# Mutating a minibinder against an archaeal aminotransferase domain

A tyrosine closes the target's chain, at the edge of a helical surface where nonpolar side chains lie among glutamates and lysines. The target is an aminotransferase class V domain-containing protein from Euryarchaeota, and the binder is a 78-residue miniprotein that meets it with helices 1 and 4. Every structure and outcome here is a computer prediction, not an experimental measurement.

Target sequence: MDENVSLMIPGPTFLHPRVLRAMAKPLMPHREEWFSTLFVEQAERMKKVYQTKNDLFIFSGSGTSSMDAAVSNIMRPGDRVLCLVSGKFSERFVEIVEGHGGIPVVLNFEWGSPLDPEQVKENLTTDIRAVTMVHNESSTGVRNAVKPIGDLLKDSNAALITDCISSMGGDDIRVDEWGIDLCIAGSQKCLAVPPGLSFLSVSEKAWNIIDERPGYCYYLNVKKYKNHKHQAPYTQSITLTYALKEALDILFEEGLPQRIERHKRLAEMTRAGVKSLGLELFPTSEDICSRTVTAFRAPPHKSEQEIRDTLKNKYNLVIAGGQGNLKGKIMRIGHMGNCQEKDIITTLACLEKALY

Starting binder: SEFMIALLLKMFQLLRIAKKKGGLSEDQKKELKELIDEADDYIKSDEYKEEKKKDPDYIEAFVRLYRRLKKEAEEILS

Folding the sequences together gives this model.
């Protein structure tokens, strides 16, 4: 693959040259006051991206490590967790709950369709420890409304666990206003940092549960991070912390509202273009479409694999296919992070040629 | 291709407005028609012919996308 490949996938995303250069800096001992200050500063800056006053922790791990952390810190074996399943990544919470000895109560929604808060309300019994959901289900291209779910849980003992991996830093996510108790993000999506860092915010409600019934984890134990002055209690990825600092500098130079608006514009442009090419969007209506990933059906006359191969081989441009039940049936364009409108125009032009 | 990319961007912006607001103002319709005229003139120009020689398939991709958007634009302008 040519090193000048255009990545139009739902992550990893194109890295800014400033981020790449920052990763070349010499290592510092991770316990030096200078580095400790840098690390804590990035956690505090991430709170602004989250729009939260909650504690926020940075793990060395994939985005899935923070999904694992959210579950393992809040839940004990035998606890019941209401899992709202609408795609590949929301399905992953079921596996994580089971892996920690919990009892997933699975509420299935058709892939491509919105969540139904009335069905959630009907299944939210008093013995539910937590509710899991994905904000931006990149496997289907659906953006789920979180606030209605948070409102349902307001007077409940259940904590709201929300995966925002593919939307944090690109969408307007209001962790406190929406009542998210454990909010998950990853480095390699809208933040445009290499993979290897993940983020977890913890609400006061979640802390009350954790303090009363501490979870069963060692490496991802948020209480240990909190007691260690919010520094990493273990060797942190120093190089990726440098990358994160630079990526956040770029984000705040643009401004979070402007970055959110740019991702909205990119999504609207992509949907309009895909439809102009005669393709059908996968989500059931346009008002639930992701701001970071556009999913659309493969046309009847040409396989998605053939189309994607043409884009890659002829135009050095990569888009994603479907996952799980959608493999071979849909294609996905990622438009997040450092993506600009001209990248969308180029992608649509090349896609037209690959289609016809 | 920088010219066609910039022009296509402006066309997409106007088409987005038309879809969201159920139409365009008279000034916006005039702008859209001017973009079409400018694109059509460019496609006939020596500059286009020279760009096409260098990378014919890639440059044609932008023109084909333009023609699809032009069709949509003409429906709005009618």
């Amino acid at each position: 693959m040519d090193e000048n490949v255009s990545l139009m996938i739902p992550g990893p995303t194109f890295l800014h040259p400033r981020v790449l250069r920052a990763m070349a800096k010499p290592l510092m001992p991770h316990r030096e006051e200078w580095f400790s200050t840098l690390f804590v500063e990035q956690a505090e800056r991430m709170k602004k991206v989250y729009q939260t006053k909650n504690d926020l922790f940075i793990f060395s791990g994939s985005g899935t490590s923070s999904m694992d952390a959210a579950v393992s810190n809040i839940m004990r074996p035998g606890d019941r967790v209401l899992c709202l399943v609408s795609g590949k990544f929301s399905e992953r919470f079921v596996e994580i709950v089971e892996g920690h000895g919990g009892i997933p109560v699975v509420l299935n929604f058709e892939w491509g369709s919105p969540l139904d808060p009335e069905q959630v309300k009907e299944n939210l019994t008093t013995d539910i420890r937590a509710v899991t959901m994905v904000h931006n289900e990149s496997s289907t291209g659906v953006r789920n409304a979180v606030k209605p779910i948070g409102d349902l849980l307001k007077d409940s003992n259940a904590a709201l666990i929300t995966d925002c991996i593919s939307s944090m830093g690109g969408d307007d996510i209001r962790v406190d206003e929406w009542g998210i108790d454990l909010c998950i993000a990853g480095s390699q999506k809208c933040l445009a940092v290499p993979p290897g860092l993940s983020f977890l915010s913890v609400s006061e409600k979640a802390w009350n549960i954790i303090d009363e019934r501490p979870g069963y984890c060692y490496y991802l134990n948020v209480k240990k991070y909190k007691n260690h002055k919010h520094q990493a209690p273990y060797t942190q990825s120093i190089t990726l912390t440098y990358a994160l600092k630079e990526a956040l500098d770029i984000l705040f130079e643009e401004g979070l509202p402007q970055r959110i608006e740019r991702h909205k514009r990119l999504a609207e442009m992509t949907r309009a273009g895909v439809k102009s090419l005669g393709l059908e969007l996968f989500p059931t209506s346009e008002d639930i479409c992701s701001r970071t990933v556009t999913a659309f059906r493969a046309p009847p006359h040409k396989s998605e694999q053939e189309i994607r191969d043409t884009l890659k081989n002829k135009y050095n441009l990569v888009i994603a296919g479907g996952q799980g039940n959608l493999k071979g049936k849909i294609m996905r364009i990622g438009h997040m992070g450092n993506c600009q409108e001209k990248d969308i125009i180029t992608t649509l032009a090349c896609l037209e040629k690959a289609l016809y | 291709s920088e010219f066609m990319i910039a022009l296509l961007l402006k066309m997409f912006q106007l088409l987005r407005i038309a879809k969201k607001k159920g139409g365009l103002s008279e000034d916006q319709k005039k702008e859209l028609k001017e973009l079409i005229d400018e694109a059509d003139d460019y496609i006939k120009s020596d500059e286009y012919k020279e760009e096409k020689k260098k990378d014919p398939d890639y440059i044609e991709a932008f023109v084909r996308l333009y023609r699809r958007l032009k069709k949509e634009a003409e429906e709005i302008l009618s």

Each round mutates the template, meaning the best design so far, and is judged against it. Mutations are always in the binder. Residues numbered up to 78 are the binder's, and those in the 200s and 300s are the target's.

## Round 1: D to Y at position 57, L to W at position 65

Q: On helix 4, D57 forms salt bridges with K314 and K353 and a hydrogen bond with Y315, while L65 rests on L348 and A349. What do two aromatics do here?

A: They are computed to be strongly unfavorable, leaving no reliable binding pose. Lost charge pairing and crowding at position 65 are both plausible causes.

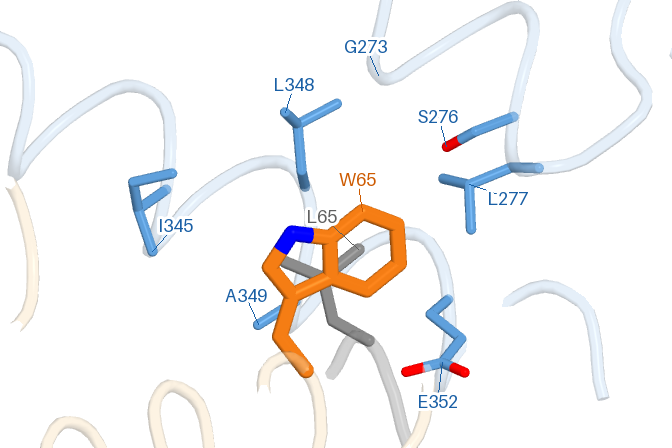
L to W at position 65 near target L348 and A349, with the old side chain gray, the new one orange and target residues blue. In every panel, a dashed line is a polar contact in that particular model; the text counts only contacts that most of the models share.

## Round 2: A to Y at position 61, L to Y at position 65

Q: A61 lies against A349 and K353, one turn from L65 on L348 and A349. How do two tyrosines fare?

A: The pair comes out far behind in the prediction, with no convincing placement. Target A349 is small, so the helices probably approach too closely for one or both rings.

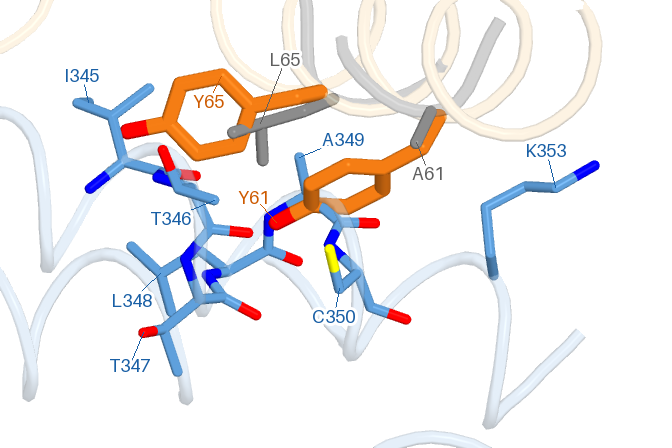
A to Y at position 61 and L to Y at position 65, laid onto the template's pose near target L348, A349 and K353.

## Round 3: K to D at position 20, R to E at position 64

Q: K20 on helix 1 pairs with E268, and R64 with E352, though each also sits near a target lysine. What follows from reversing both charges?

A: The reversal is computed to be unfavorable. D20 has no lasting contact, and E64 touches K353 but lies near the like-charged E352. D57 and E72 also lose polar contacts. Giving up the glutamate pairings probably costs more than relieving the lysine repulsion returns.

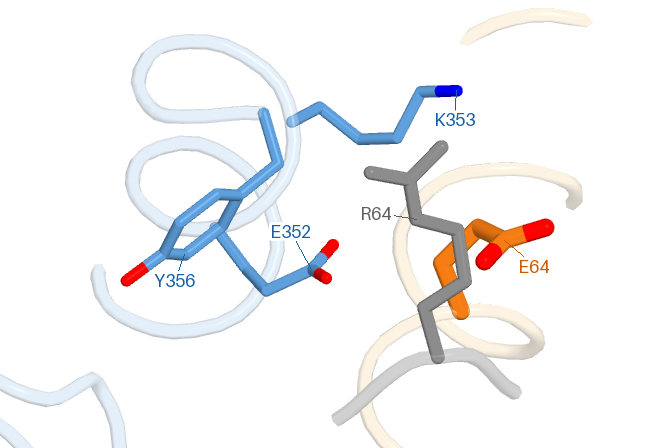
R to E at position 64, with target E352, K353 and Y356.

## Round 4: D to Y at position 57, R to A at position 68

Q: D57 pairs with K314 and K353. R68 pairs with E352, leans on Y356 and hydrogen-bonds to the S276 backbone. What is the effect of replacing both?

A: The prediction puts this variant far behind and cannot place it with confidence. Polar anchors vanish at two separate points on helix 4, and either loss could be responsible.

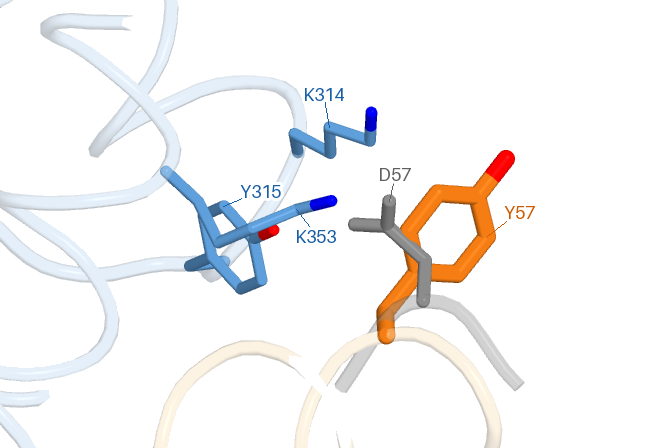
D to Y at position 57, with target K314, Y315 and K353.

## Round 5: L to Y at position 8

Q: L8 on helix 1 touches only I345. How does a tyrosine compare?

A: This single mutation is computed to be highly unfavorable, and no dependable pose remains. A rigid ring with a polar tip may fit poorly against the nonpolar I345.

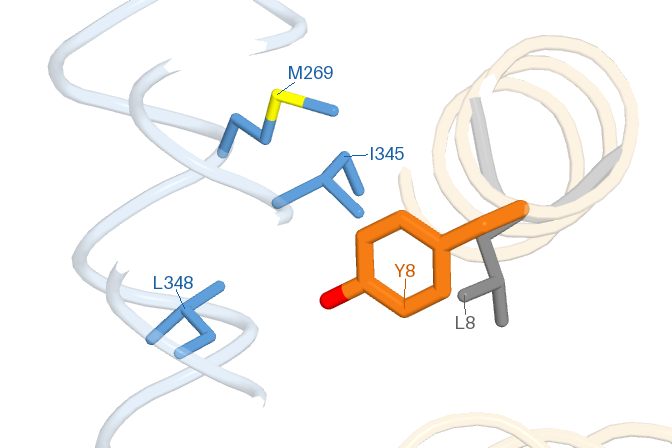
L to Y at position 8, laid onto the template's pose near target M269, I345 and L348.

## Round 6: L to M at position 15

Q: L15 on helix 1 has no persistent contact with the target. Does methionine make a difference?

A: It comes out ahead in the prediction, and M15 enters the template. It makes no lasting target contact either, so the contacts do not explain the gain.

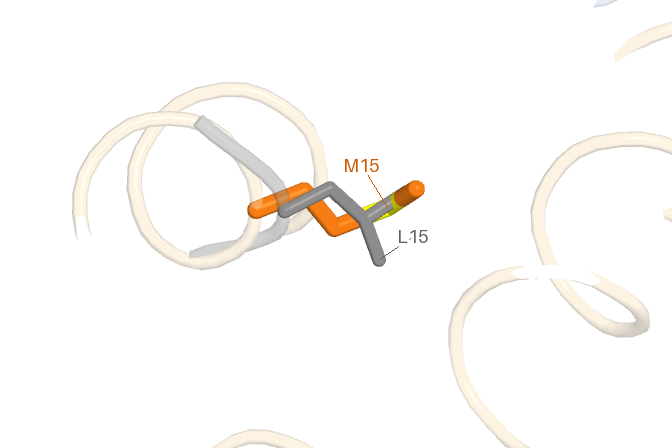
L to M at position 15, with no target residue close enough to be drawn.

## Round 7: F to L at position 12

Q: F12 on helix 1 spans M269, A272, G273, I345 and L348. What happens with a smaller hydrophobic residue?

A: Leucine falls far behind in the prediction. It keeps only A272 and I345, although L9 now reaches M269. Glycine and alanine leave a shallow space on the target helix, which a broad ring likely fills better.

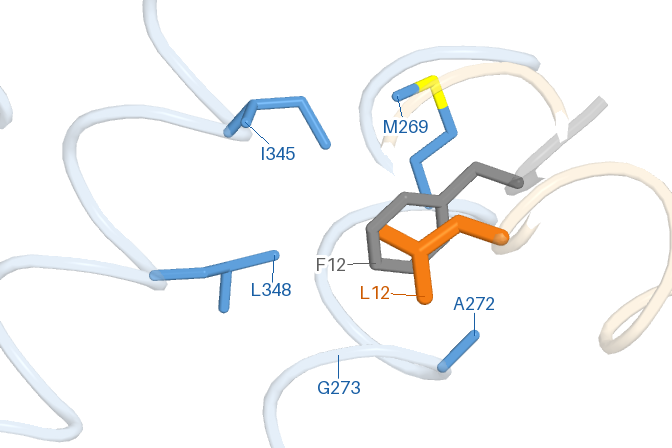
F to L at position 12, with target M269, A272, G273, I345 and L348.

## Round 8: L to F at position 8, E to H at position 72

Q: L8 touches I345, and E72 on helix 4 hydrogen-bonds to S276. How do rings perform at these positions?

A: Together they are computed to be unfavorable. F8 still meets I345, while H72 touches S276 without the hydrogen bond. The pose survives, unlike with Y8, hinting that the hydroxyl added to the trouble in round 5. Either mutation could account for the present loss.

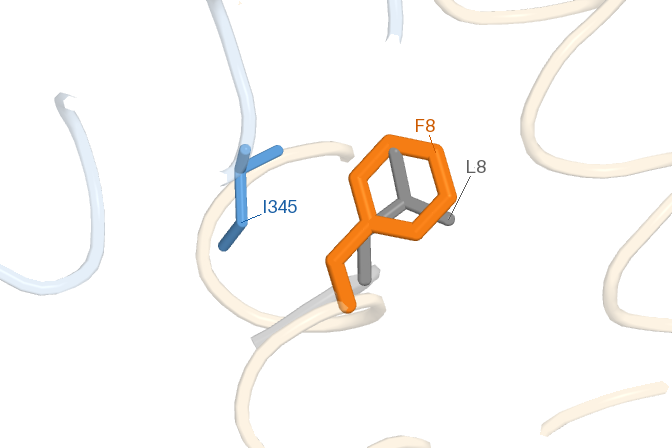
L to F at position 8, with target I345.

## Round 9: I to Y at position 5, Y to V at position 58

Q: I5 on helix 1 sits on K342 and I345, and Y58 on helix 4 covers Y315, T346 and C350. What comes of adding one ring and removing another?

A: The variant lands far behind in the prediction. Y5 keeps both neighbors and adds a hydrogen bond to the K342 backbone, but V58 loses touch with the target, and D57 and F62 each shed a contact. Valine's short reach is the likelier cause, though it is not tested alone.

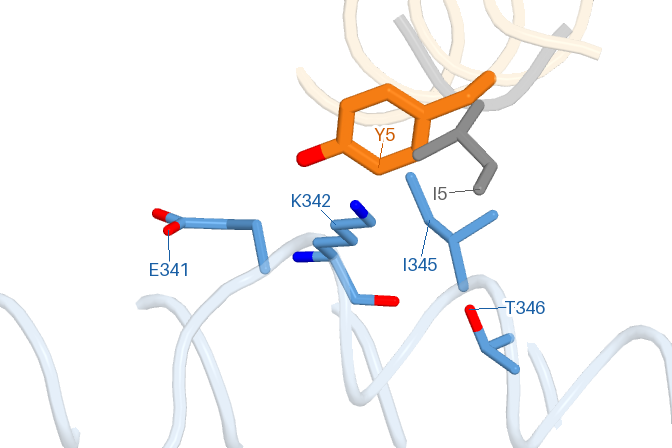
I to Y at position 5, with target E341, K342, I345 and T346.

## Round 10: F to Y at position 62, L to W at position 69

Q: On helix 4, F62 lies over I345, T346 and A349, while L69 only grazes S276. What do larger side chains with polar groups bring?

A: The pair is computed to be favorable, and both join the template. Y62 leaves I345 but hydrogen-bonds to T346. W69 hydrogen-bonds to S276 and covers I345 and L348, two contacts that F12 gives up. Both rings seem suited to a surface that mixes hydroxyls with nonpolar groups, and their contributions cannot be separated.

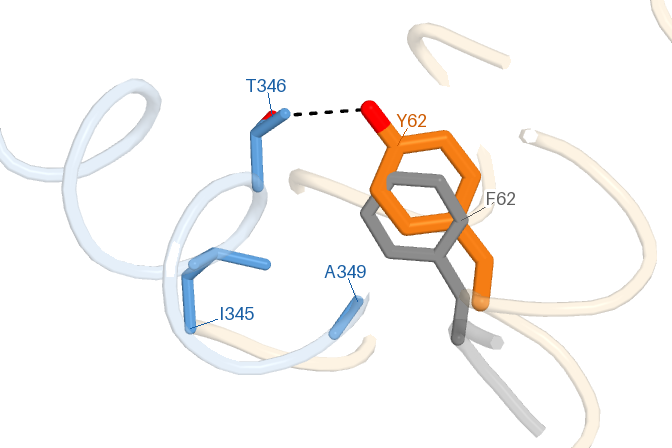
F to Y at position 62, with target I345, T346 and A349.

## Round 11: D to N at position 57, R to L at position 64

Q: D57 now has a salt bridge with K314. R64 has one with E352 and touches K353 and Y356. What if both become neutral?

A: This design comes out behind in the prediction. N57 lies against K314 and Y315, and L64 against E352 and K353, but both salt bridges are gone. F12 and R16 also lose contacts. Packing alone may be a poor substitute along this charged edge.

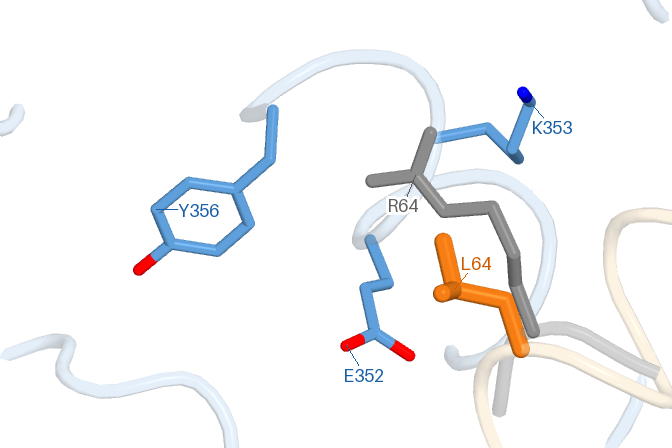
R to L at position 64, with target E352, K353 and Y356.

## Round 12: Y to A at position 62

Q: Y62 hydrogen-bonds to T346 and rests on T346 and A349. How much changes with alanine?

A: A great deal: the mutation is computed to be strongly unfavorable, with no trustworthy pose. Phenylalanine supported a pose in earlier templates, so the missing ring probably matters more than the missing hydroxyl.

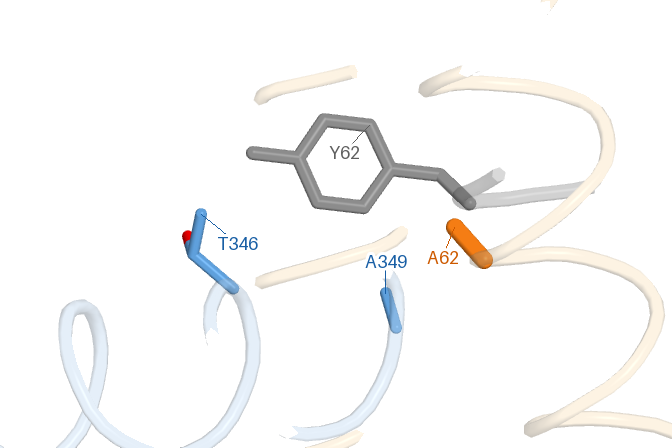
Y to A at position 62, with target T346 and A349.

## Round 13: L to V at position 8, L to Q at position 65

Q: L8 contacts I345, and L65 contacts L348 and A349. What results from shortening one and making the other polar?

A: The result trails far behind in the prediction and has no clear placement. Valine may fall short of I345, and glutamine may bury an amide against nonpolar side chains.

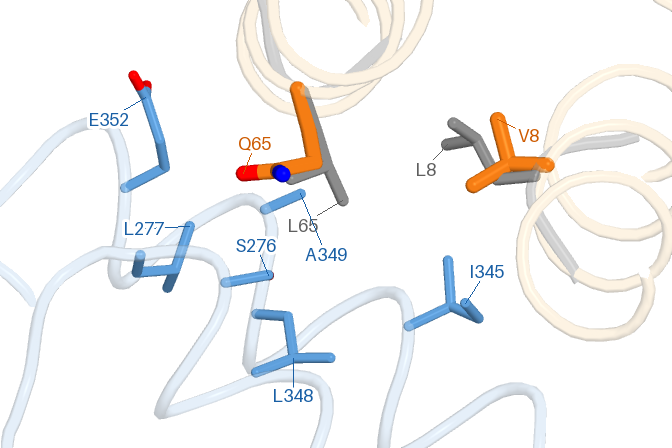
L to Q at position 65 and L to V at position 8, laid onto the template's pose near target I345, L348 and A349.

## Round 14: R to L at position 64, L to K at position 65

Q: R64 pairs with E352, and L65 sits on L348 and A349. What happens when the positive charge moves one position along?

A: The shift is computed to be very unfavorable, and no credible pose emerges. L64 was compatible with a pose in round 11, so suspicion falls on K65, whose charge would face a nonpolar patch.

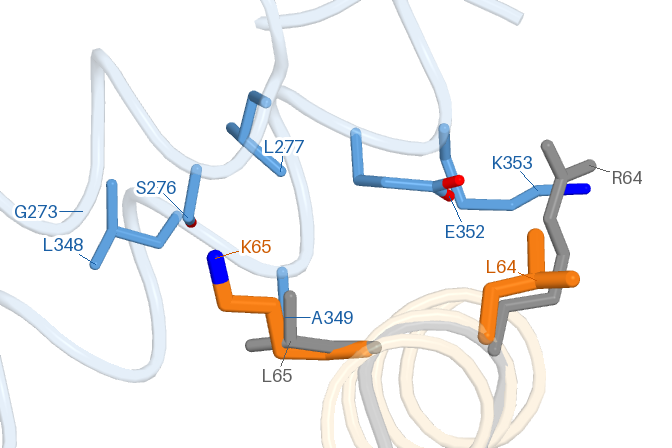
L to K at position 65 and R to L at position 64, laid onto the template's pose near target L348, A349, E352 and K353.

## Round 15: R to I at position 16, K to N at position 21

Q: R16 on helix 1 pairs with E268 and touches A272, while K21 has no regular target contact. How does removing both charges turn out?

A: The variant moves ahead in the prediction and becomes the template. I16 rests on A272, N21 stays clear of the target, and K20 takes over the salt bridge to E268. That handover may let position 16 turn nonpolar at little cost, though N21 could also contribute.

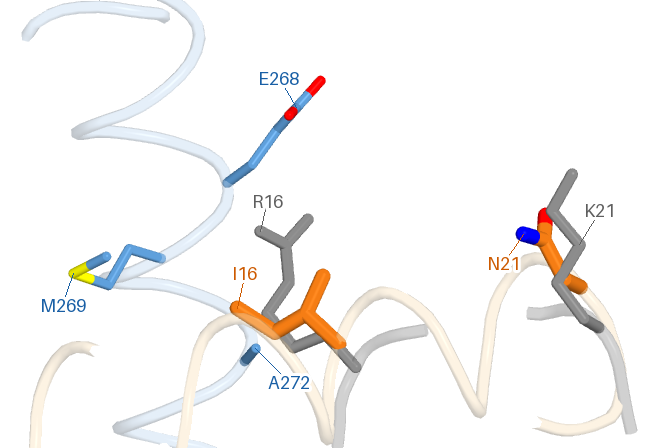
R to I at position 16 and K to N at position 21, with target E268, M269 and A272.

## Round 16: L to I at position 9, Y to H at position 58

Q: L9 on helix 1 touches M269, E341 and I345. Y58 contacts Y315 and C350 and hydrogen-bonds to the Y315 backbone. What do a reshaped side chain and a smaller ring do?

A: They are computed to be favorable, and the template takes both. I9 trades M269 for K342, while Q13 picks up M269 and R68 reaches L277. H58 keeps only its packing on Y315, which V58 could not manage. A slight resettling of helix 1 may help, but the contacts offer no clear explanation.

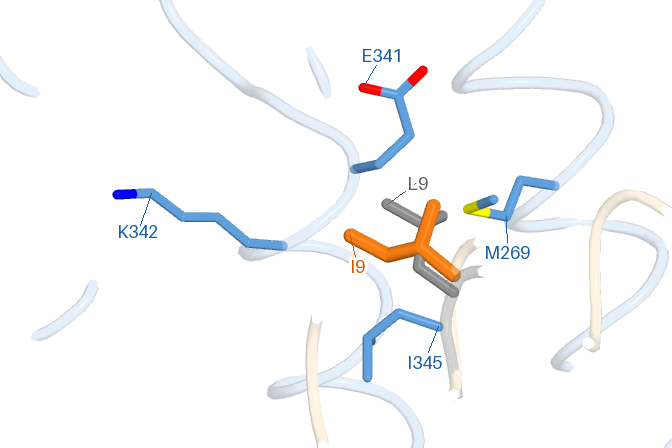
L to I at position 9, with target M269, E341, K342 and I345.

## Round 17: R to S at position 64, E to M at position 72

Q: R64 pairs with E352, touches K353 and hydrogen-bonds to the Y356 backbone. E72 now has no stable contact. How do serine and methionine compare?

A: They come out about level in the prediction, so the template stays. S64 hydrogen-bonds to E352, M72 touches S276, and E60 loses its salt bridge with K353. Unlike glutamate or leucine, serine keeps a polar link to E352, which may be enough, or M72 may offset a loss.

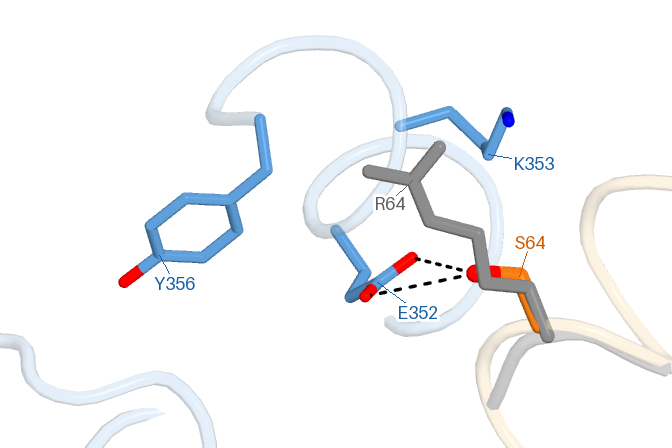
R to S at position 64, with target E352, K353 and Y356.

## The resulting design

The best design is the one from round 16, carrying I9, M15, I16, N21, H58, Y62 and W69. It comes out far ahead of the start in the prediction, and its interface is modelled with confidence.

Final binder: SEFMIALLIKMFQLMIIAKKNGGLSEDQKKELKELIDEADDYIKSDEYKEEKKKDPDHIEAYVRLYRRWKKEAEEILS

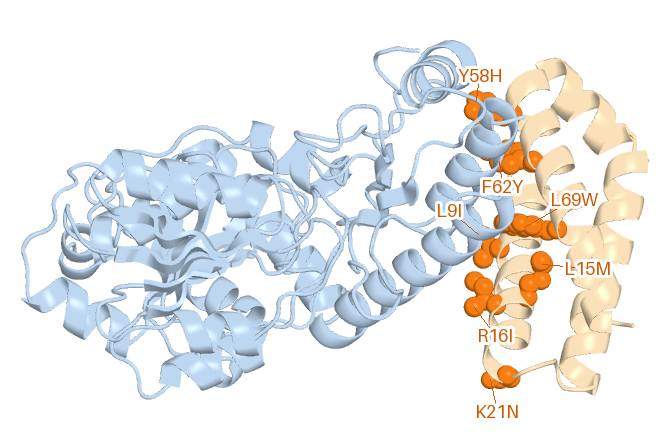
The whole final complex, with the target pale blue, the binder pale orange and side chains that differ from the start as orange spheres.

## What this target wants from a binder

The predictions favor a nonpolar center over target M269, A272, G273, I345, L348 and A349. On helix 1, that means phenylalanine at position 12 and aliphatic residues at 5, 8, 9 and 16. On helix 4, they favor small A61, leucine at 65 and an aromatic at 62. Y62 and W69, introduced together, combine packing with hydrogen bonds to T346 and S276. Position 58 seems to need enough reach to meet Y315, which either histidine or tyrosine provides.

Around the edge, the predictions favor complementary polar groups: K20 for E268, R68 for E352, a hydrogen-bond donor at 64, and acidic D57 and E60 near K314 and K353.

The clearest things to avoid are shrinking the rings at 12 and 62 and placing tyrosine at 8. Bulky or polar replacements at 65, tyrosine at 57 or 61, and charge reversals facing the target's glutamates also fare poorly in the predictions, although each is seen only alongside another mutation.